Engineer: The target is the ribonuclease VapC from Bacillota. Where does our nanobody sit on it?

Analyst: On a mostly helical surface, with some loop residues alongside. Every structure and outcome here is computed, so the rankings reflect predictions and no measured affinity.

Engineer: The target sequence is: MVMLDTNILVYAIRHPGDAINDVLAEHVANDICISSITYGELEYGVCKSSNPEQNRQALRQMLSGIPILDFDWRAAEHFGDIFADLERRDQRIGERDMLIAAHARSLGYTLVTNNTREFSRVDGLIVVDWLKRE

The starting nanobody, numbered sequentially rather than by an antibody scheme, is: QVQLQESGGGLVQAGGSLRLSCAASGSTDRITGIDWDRQAPGKQRELVATIYNFGYIYYADSVKGRFTISRDNAKNTVYLQMNSLKPEDTAVYYCNAKVDDDDEFFADYWGQGTQVTVSS

Backbone model:
Amino acid sequence: MVMLDTNILVYAIRHPGDAINDVLAEHVANDICISSITYGELEYGVCKSSNPEQNRQALRQMLSGIPILDFDWRAAEHFGDIFADLERRDQRIGERDMLIAAHARSLGYTLVTNNTREFSRVDGLIVVDWLKRE
Amino acid sequence: QVQLQESGGGLVQAGGSLRLSCAASGSTDRITGIDWDRQAPGKQRELVATIYNFGYIYYADSVKGRFTISRDNAKNTVYLQMNSLKPEDTAVYYCNAKVDDDDEFFADYWGQGTQVTVSS
């Protein structure tokens, strides 16, 4: 089971003919998911847009078949650990990125991201980049 | 940064047809979708039709069955074919690009608009 970060999801949506969408289509139901934190980042864009109701419908269609997992208290425990650890090492990443990393780690899921340098700072998180297939 | 250029507006008799074009330039690979909106004098802007990169299409009820939105990817151009035009369709028509602008997934970029006038 893998969790997609926001950038990977957005890239796939913008490029429906890209090979990354072949990788996504090969996964069975519940093989891929996104955090509710990622949904919140996209919903922010919907809320700021000129036609939010229509854009929300389109977003839900784009996410059809991809589970959106609730960020729960177990993910919150992992967030506190990650935040404190990265702060001690002076290697903080963005707060939304820490939330997504915490969510994936709390589930034992691999995180798919193109920002592997920052996410690799998180101990106990397996990170892969599906945009680099060499 | 996306620039949009509309064309194809004009004066037409009721029952006639027009085709509007919206040509996009700049960072076009960041476009998620293109809207056509319209605004009549003294009225609020309304959404007419939308086409998204993944193929989802929307039409307002007032134009459904009469208008068709389409895309030519080779030209980075979106078209609005308007058939069976009515005086009520008289408005300035704007294209709007929905752009992933790093911080906003649906950031709006607007064209300058093109006038459509339908005479009775």
């Amino acid at each position: 089971m893998v969790m997609l970060d926001t950038n990977i999801l957005v890239y796939a949506i913008r490029h429906p003919g890209d090979a990354i969408n072949d990788v996504l289509a090969e996964h069975v139901a519940n093989d891929i998911c996104i955090s509710s934190i990622t949904y919140g980042e996209l919903e922010y864009g919907v809320c700021k847009s000129s036609n939010p109701e229509q854009n929300r419908q389109a977003l839900r269609q784009m996410l059809s078949g991809i589970p959106i997992l609730d960020f729960d208290w177990r993910a919150a425990e992992h967030f506190g650990d990650i935040f404190a650890d990265l702060e001690r090492r002076d290697q903080r990443i963005g707060e939304r990125d820490m939330l997504i990393a915490a969510h994936a780690r709390s589930l034992g899921y691999t995180l798919v991201t193109n920002n592997t340098r920052e996410f690799s700072r998180v101990d106990g998180l397996i990170v892969v980049d599906w945009l680099k297939r060499e | 940064q996306v620039q949009l250029q509309e064309s194809g507006g004009g004066l037409v008799q009721a029952g006639g047809s027009l085709r509007l074009s919206c040509a996009a330039s700049g960072s076009t690979d960041r476009i998620t979708g293109i809207d056509w909106d319209r605004q009549a004098p003294g009225k609020q802007r309304e959404l007419v039709a939308t086409i998204y990169n993944f193929g989802y299409i929307y039409y307002a009820d007032s134009v459904k069955g009469r208008f068709t939105i389409s895309r030519d990817n080779a030209k980075n151009t979106v078209y609005l074919q308007m058939n069976s035009l009515k005086p009520e369709d008289t408005a300035v028509y704007y294209c709007n690009a929905k752009v992933d602008d790093d911080d906003e997934f649906f950031a709006d970029y607007w064209g300058q608009g093109t006038q459509v006038t339908v005479s009775s």

How does the first trial, Tyr56Trp in CDR2, fare?

Analyst: It ranks far worse. The binder's Tyr56 hydrogen-bonds to the target's Gln54 and lies against Ala58 and Gln61. Tryptophan is bulkier and lacks the hydroxyl, but the variant cannot be placed reliably, so the cause is uncertain.

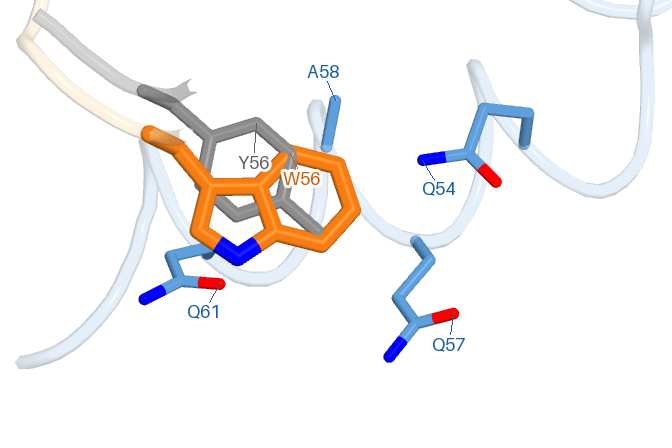
Tyr56Trp near target Gln54, Gln57, Ala58 and Gln61, with the old side chain gray, the new one orange and target residues blue. Throughout, dashed lines are the polar contacts of just the one model drawn; the description keeps to bonds found in a majority of the models.

Engineer: What about Thr32Ile in CDR1?

Analyst: A predicted gain, making this the incumbent. Threonine grazes the target's Ile13 and Arg14; isoleucine also reaches Met62, and the binder's Asn53 gains a hydrogen bond to Ile13's backbone. A nonpolar side chain plausibly suits those greasy neighbors.

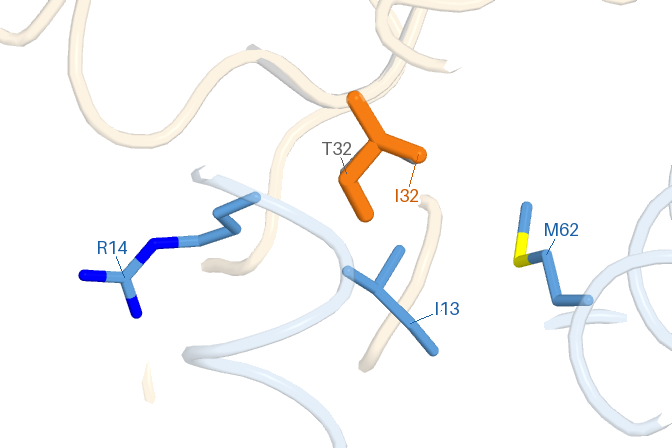
Thr32Ile beside target Ile13, Arg14 and Met62.

Engineer: And Asp29Tyr, in the same loop?

Analyst: The modelled interface deteriorates. Aspartate lightly touches the target's Arg14 and His15, while tyrosine brushes only Arg14. Losing a negative charge near that arginine may be the cost.

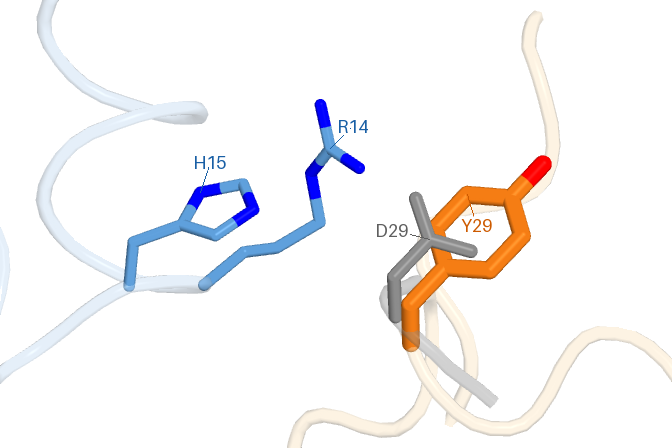
Asp29Tyr beside target Arg14 and His15.

Engineer: Next come Ile32Val and, in CDR3, Asp103Phe together.

Analyst: The ranking is essentially unchanged, so the incumbent stays. Valine settles against the target's Arg14 but loses Ile13 and Met62, and position 103 only skims Tyr44 either way. The binder's Lys98 gains a hydrogen bond to Asn55, while its Asn53 loses the bond to Ile13 and its Phe106 leaves Met62. These shifts may cancel, and neither substitution can be judged alone.

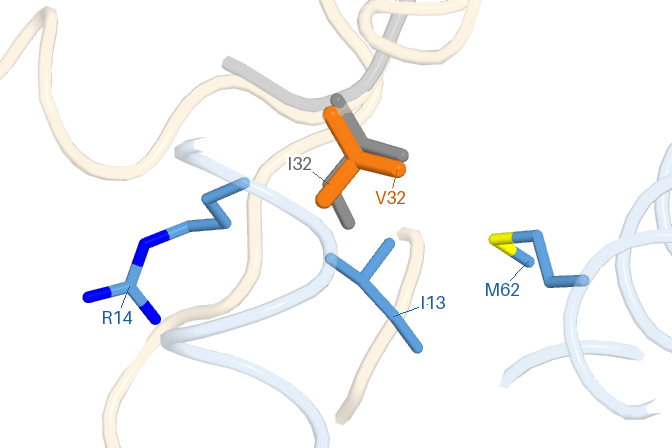
Ile32Val beside target Ile13, Arg14 and Met62.

Engineer: What does Phe106Thr do in CDR3?

Analyst: It brings a large predicted loss. Phenylalanine rests against the target's Gly45, Val46, Asn55 and Met62. The variant has no dependable placement, but a small polar threonine probably cannot cover that surface.

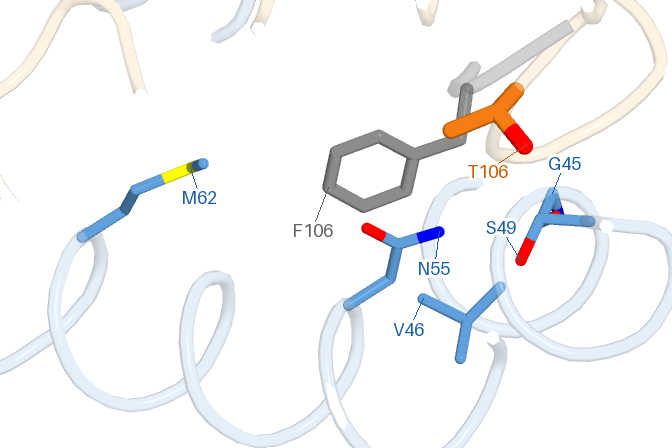
Phe106Thr laid onto the earlier pose, with target Gly45, Val46, Ser49, Asn55 and Met62.

Engineer: And Tyr56Trp again, now with Ile32 present?

Analyst: It ranks far worse than the incumbent. Tryptophan keeps tyrosine's contacts with the target's Ala58 and Gln61 and adds Gln57, but the binder's Asn53 loses its hydrogen bond to Arg14's backbone. The larger ring may disturb the loop.

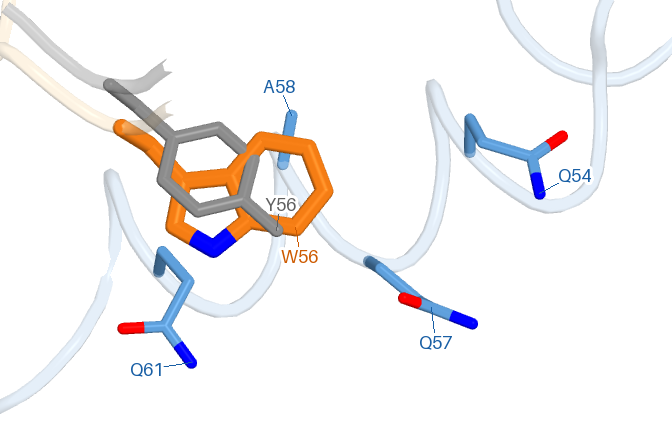
Tyr56Trp beside target Gln54, Gln57, Ala58 and Gln61.

Engineer: How about Tyr52Ile in CDR2?

Analyst: The modelled interface deteriorates sharply. Tyrosine hydrogen-bonds to the target's Asn55 and leans on Ala58. Isoleucine offers neither ring nor hydroxyl, which may explain why no convincing arrangement emerges.

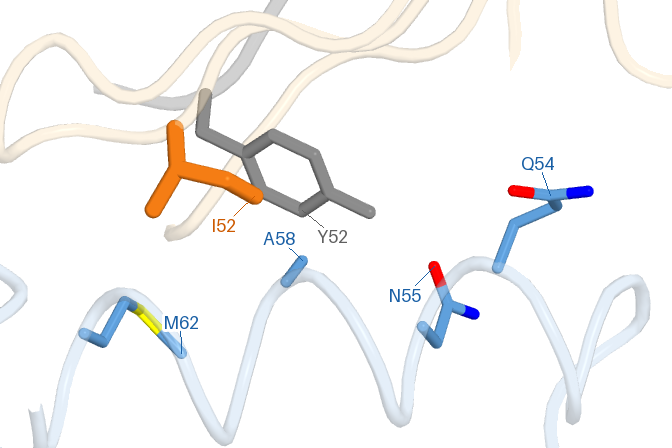
Tyr52Ile near target Gln54, Asn55, Ala58 and Met62.

Engineer: And Phe54Asp, further along CDR2?

Analyst: A large predicted loss. Phenylalanine sits against the target's Met62, and the variant's position is unresolved. Aspartate is costly to strip of water, so it is probably a poor partner for methionine.

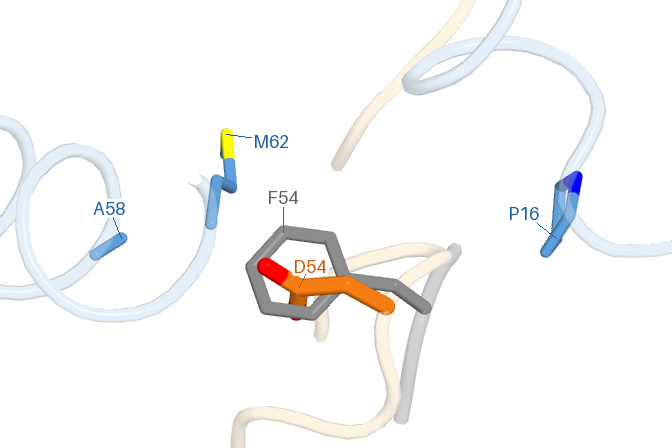
Phe54Asp laid onto the earlier pose, with target Pro16, Ala58 and Met62.

Engineer: What happens with Phe105Ser in CDR3?

Analyst: It ranks worse. Phenylalanine nestles among the target's Val10, Ile13, Leu42 and Met62, whereas serine merely grazes Val10, Leu42 and Gly45. The binder's Asp108 picks up Ser49, but its Asn53 loses the bond to Ile13 and its Phe106 loses Met62. Serine likely leaves this hydrophobic patch underfilled.

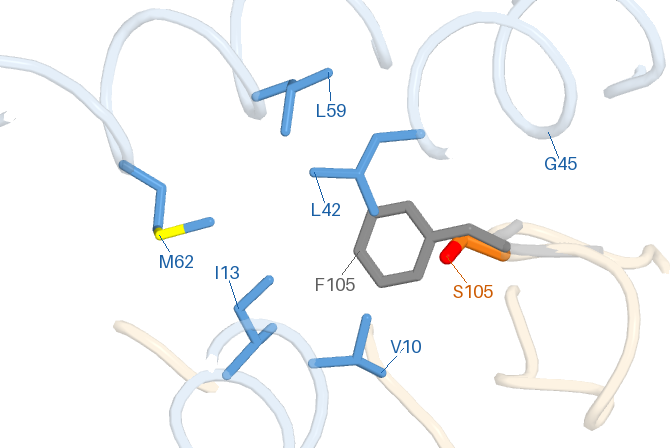
Phe105Ser among target Val10, Ile13, Leu42, Gly45, Leu59 and Met62.

Engineer: Back in CDR2, what about Tyr56Ile?

Analyst: It ranks far worse. Tyrosine lies along the target's Ala58 and Gln61, and the isoleucine variant cannot be positioned with confidence. The contacts do not explain why.

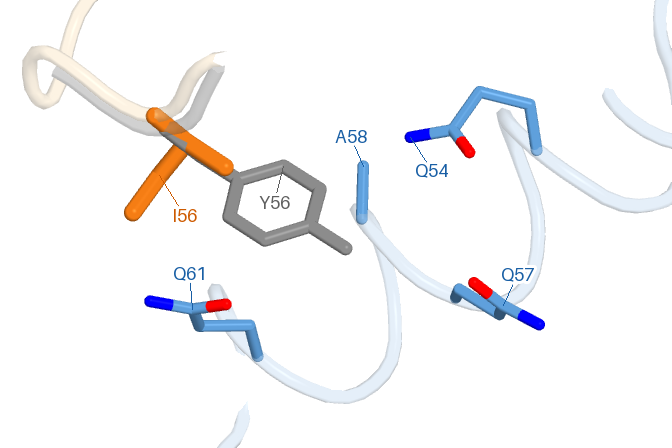
Tyr56Ile laid onto the earlier pose, with target Gln54, Gln57, Ala58 and Gln61.

Engineer: How does Glu104Arg in CDR3 compare?

Analyst: The modelled interface improves, and the incumbent now carries Ile32 and Arg104. Glutamate forms a salt bridge with the target's Lys48; arginine gives that up but lies against Tyr44, Gly45 and Lys48. Broader contact apparently outweighs the like charges, perhaps because an exposed salt bridge is worth little in water.

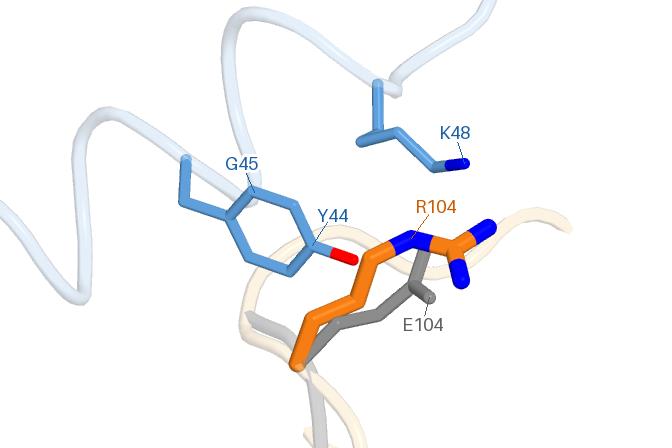
Glu104Arg beside target Tyr44, Gly45 and Lys48.

Engineer: And Phe106Trp, in that loop too?

Analyst: A predicted loss. Tryptophan keeps phenylalanine's target contacts and adds Ala58. However, the binder's Tyr52 and Asn53 lose hydrogen bonds to the backbones of Gln54 and Ile13, respectively. The extra bulk may nudge CDR2 out of place.

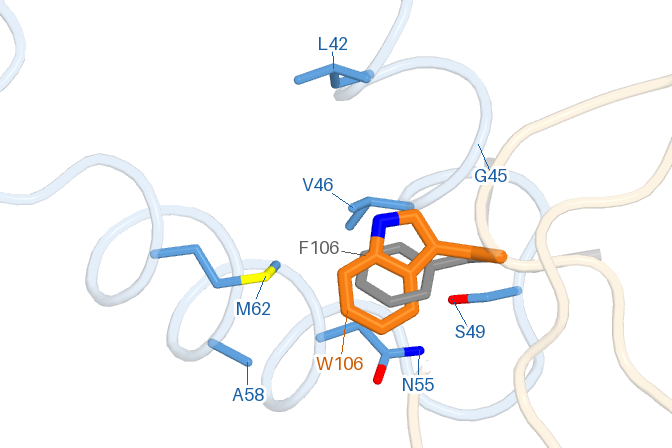
Phe106Trp among target Leu42, Gly45, Val46, Ser49, Asn55, Ala58 and Met62.

Engineer: What about Arg30Tyr in CDR1?

Analyst: It ranks about level, and the incumbent stands. Tyrosine replaces a positive charge near the target's Arg14 with direct contact. That looks helpful chemically, and the contacts leave the flat result unexplained.

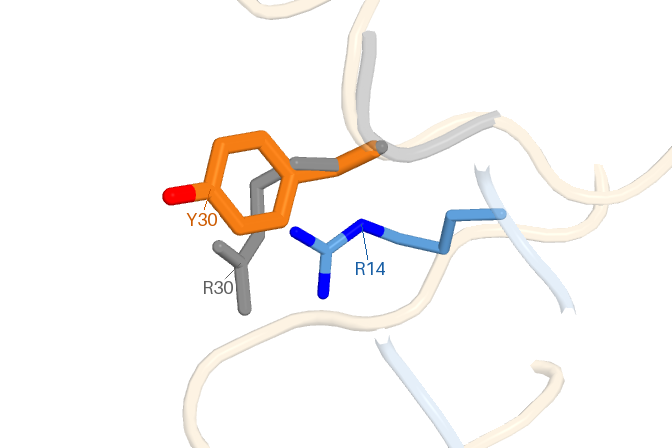
Arg30Tyr beside target Arg14.

Engineer: Then Lys98Glu with Phe105Trp, both in CDR3?

Analyst: The modelled interface deteriorates greatly, leaving no trustworthy placement. In the incumbent, Lys98 contacts the target's Asn55 and Phe105 fills the patch around Val10 and Leu42. The charge reversal, the larger ring or both could be responsible.

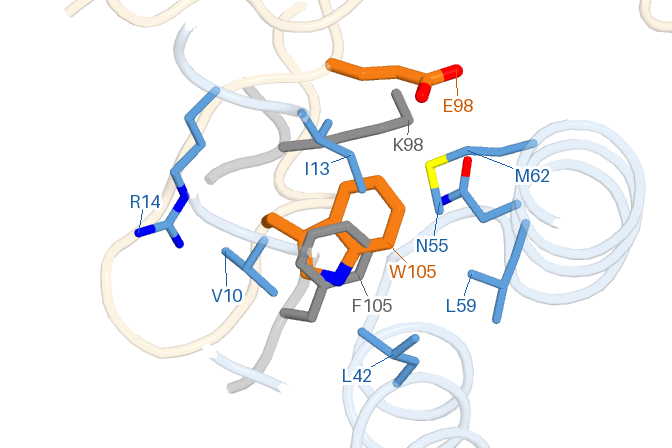
Phe105Trp and Lys98Glu near target Val10, Ile13, Arg14, Leu42, Asn55, Leu59 and Met62.

Engineer: And Thr50Val in CDR2?

Analyst: A large predicted loss, with the binder's placement uncertain. Threonine has only a glancing contact with the target's Gln54, too little to explain this. Valine is similar in shape, so the missing hydroxyl may matter.

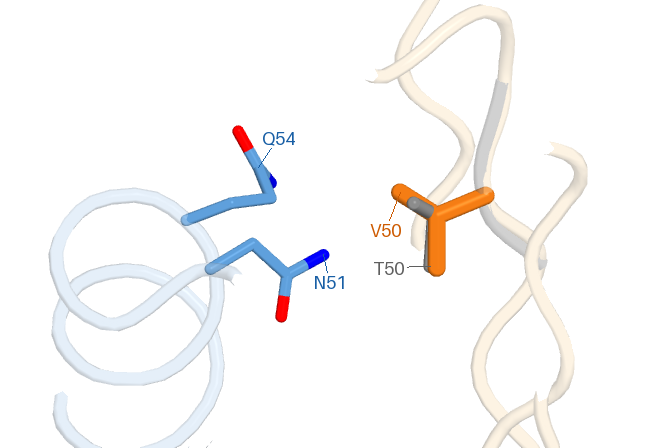
Thr50Val laid onto the earlier pose, with target Asn51 and Gln54.

Engineer: What about Asp35Glu in CDR1 together with Tyr56Ile?

Analyst: The pair ranks better and joins the incumbent. Aspartate hydrogen-bonds to the target's Asn51, and the longer glutamate reaches Ser50 too. Position 56 trades Ala58 for Gln61 and Met62. The binder's Phe54 moves from Ala58 and Met62 to Ile13, its Ile32 also settles against Ile13, and its Asn53 meets Pro16, though its Tyr52 loses the bond to Gln54's backbone.

Engineer: How does that square with Tyr56Ile alone?

Analyst: Its effect seems to depend on context. Glu35 and Arg104 are both absent from that earlier trial, and Asp35Glu is never tested alone, so neither substitution gets sole credit.

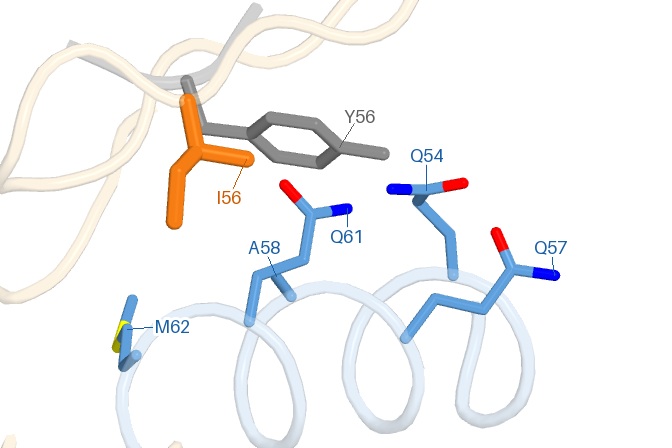
Tyr56Ile beside target Gln54, Gln57, Ala58, Gln61 and Met62.

Engineer: How does Asp108Gln in CDR3 fare?

Analyst: It ranks far worse. Aspartate touches the target's Ser49 and hydrogen-bonds to Ser50's side chain and backbone. No reliable model emerges with glutamine, which is longer and neutral and probably cannot reproduce that arrangement.

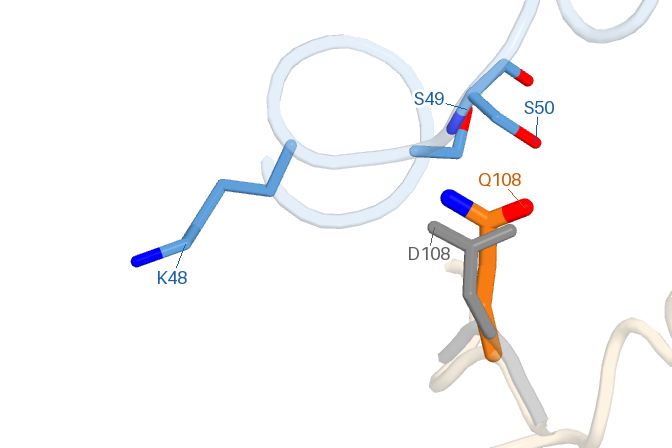
Asp108Gln laid onto the earlier pose, with target Lys48, Ser49 and Ser50.

Engineer: Which design is best overall?

Analyst: The one carrying Thr32Ile, Asp35Glu, Tyr56Ile and Glu104Arg. It ranks far better than the start, with a confidently predicted interface.

Its sequence is: QVQLQESGGGLVQAGGSLRLSCAASGSTDRIIGIEWDRQAPGKQRELVATIYNFGIIYYADSVKGRFTISRDNAKNTVYLQMNSLKPEDTAVYYCNAKVDDDDRFFADYWGQGTQVTVSS

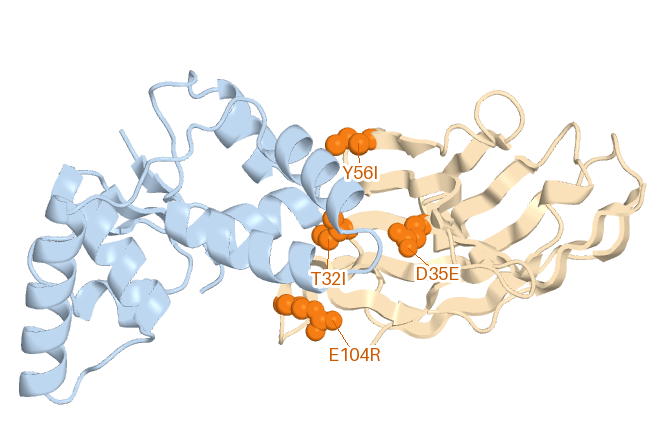
The final complex, with the target pale blue, the binder pale orange and side chains that differ from the start as orange spheres.

Engineer: So what does this target want from a binder?

Analyst: The predictions favor a hydrophobic center: binder Phe105 against the target's Val10, Ile13 and Leu42, Phe106 against Val46, and Ile32 and Phe54 near Ile13. Around it, they favor hydrogen bonds from binder Tyr52 to Asn55, Asn53 to the backbone of Ile13 and Arg14, and the acidic Glu35 and Asp108 to the Ser50 loop. Binder Asp29 and Asp100 complement the target's Arg14, while Arg104 spreads across Tyr44 and Lys48.

They disfavor small polar replacements for those phenylalanines, tryptophan at binder positions 56 and 106, and removing the hydroxyl-bearing Thr50 or Tyr52. Isoleucine at 56 is favored only alongside Glu35 and Arg104, so those are best kept together.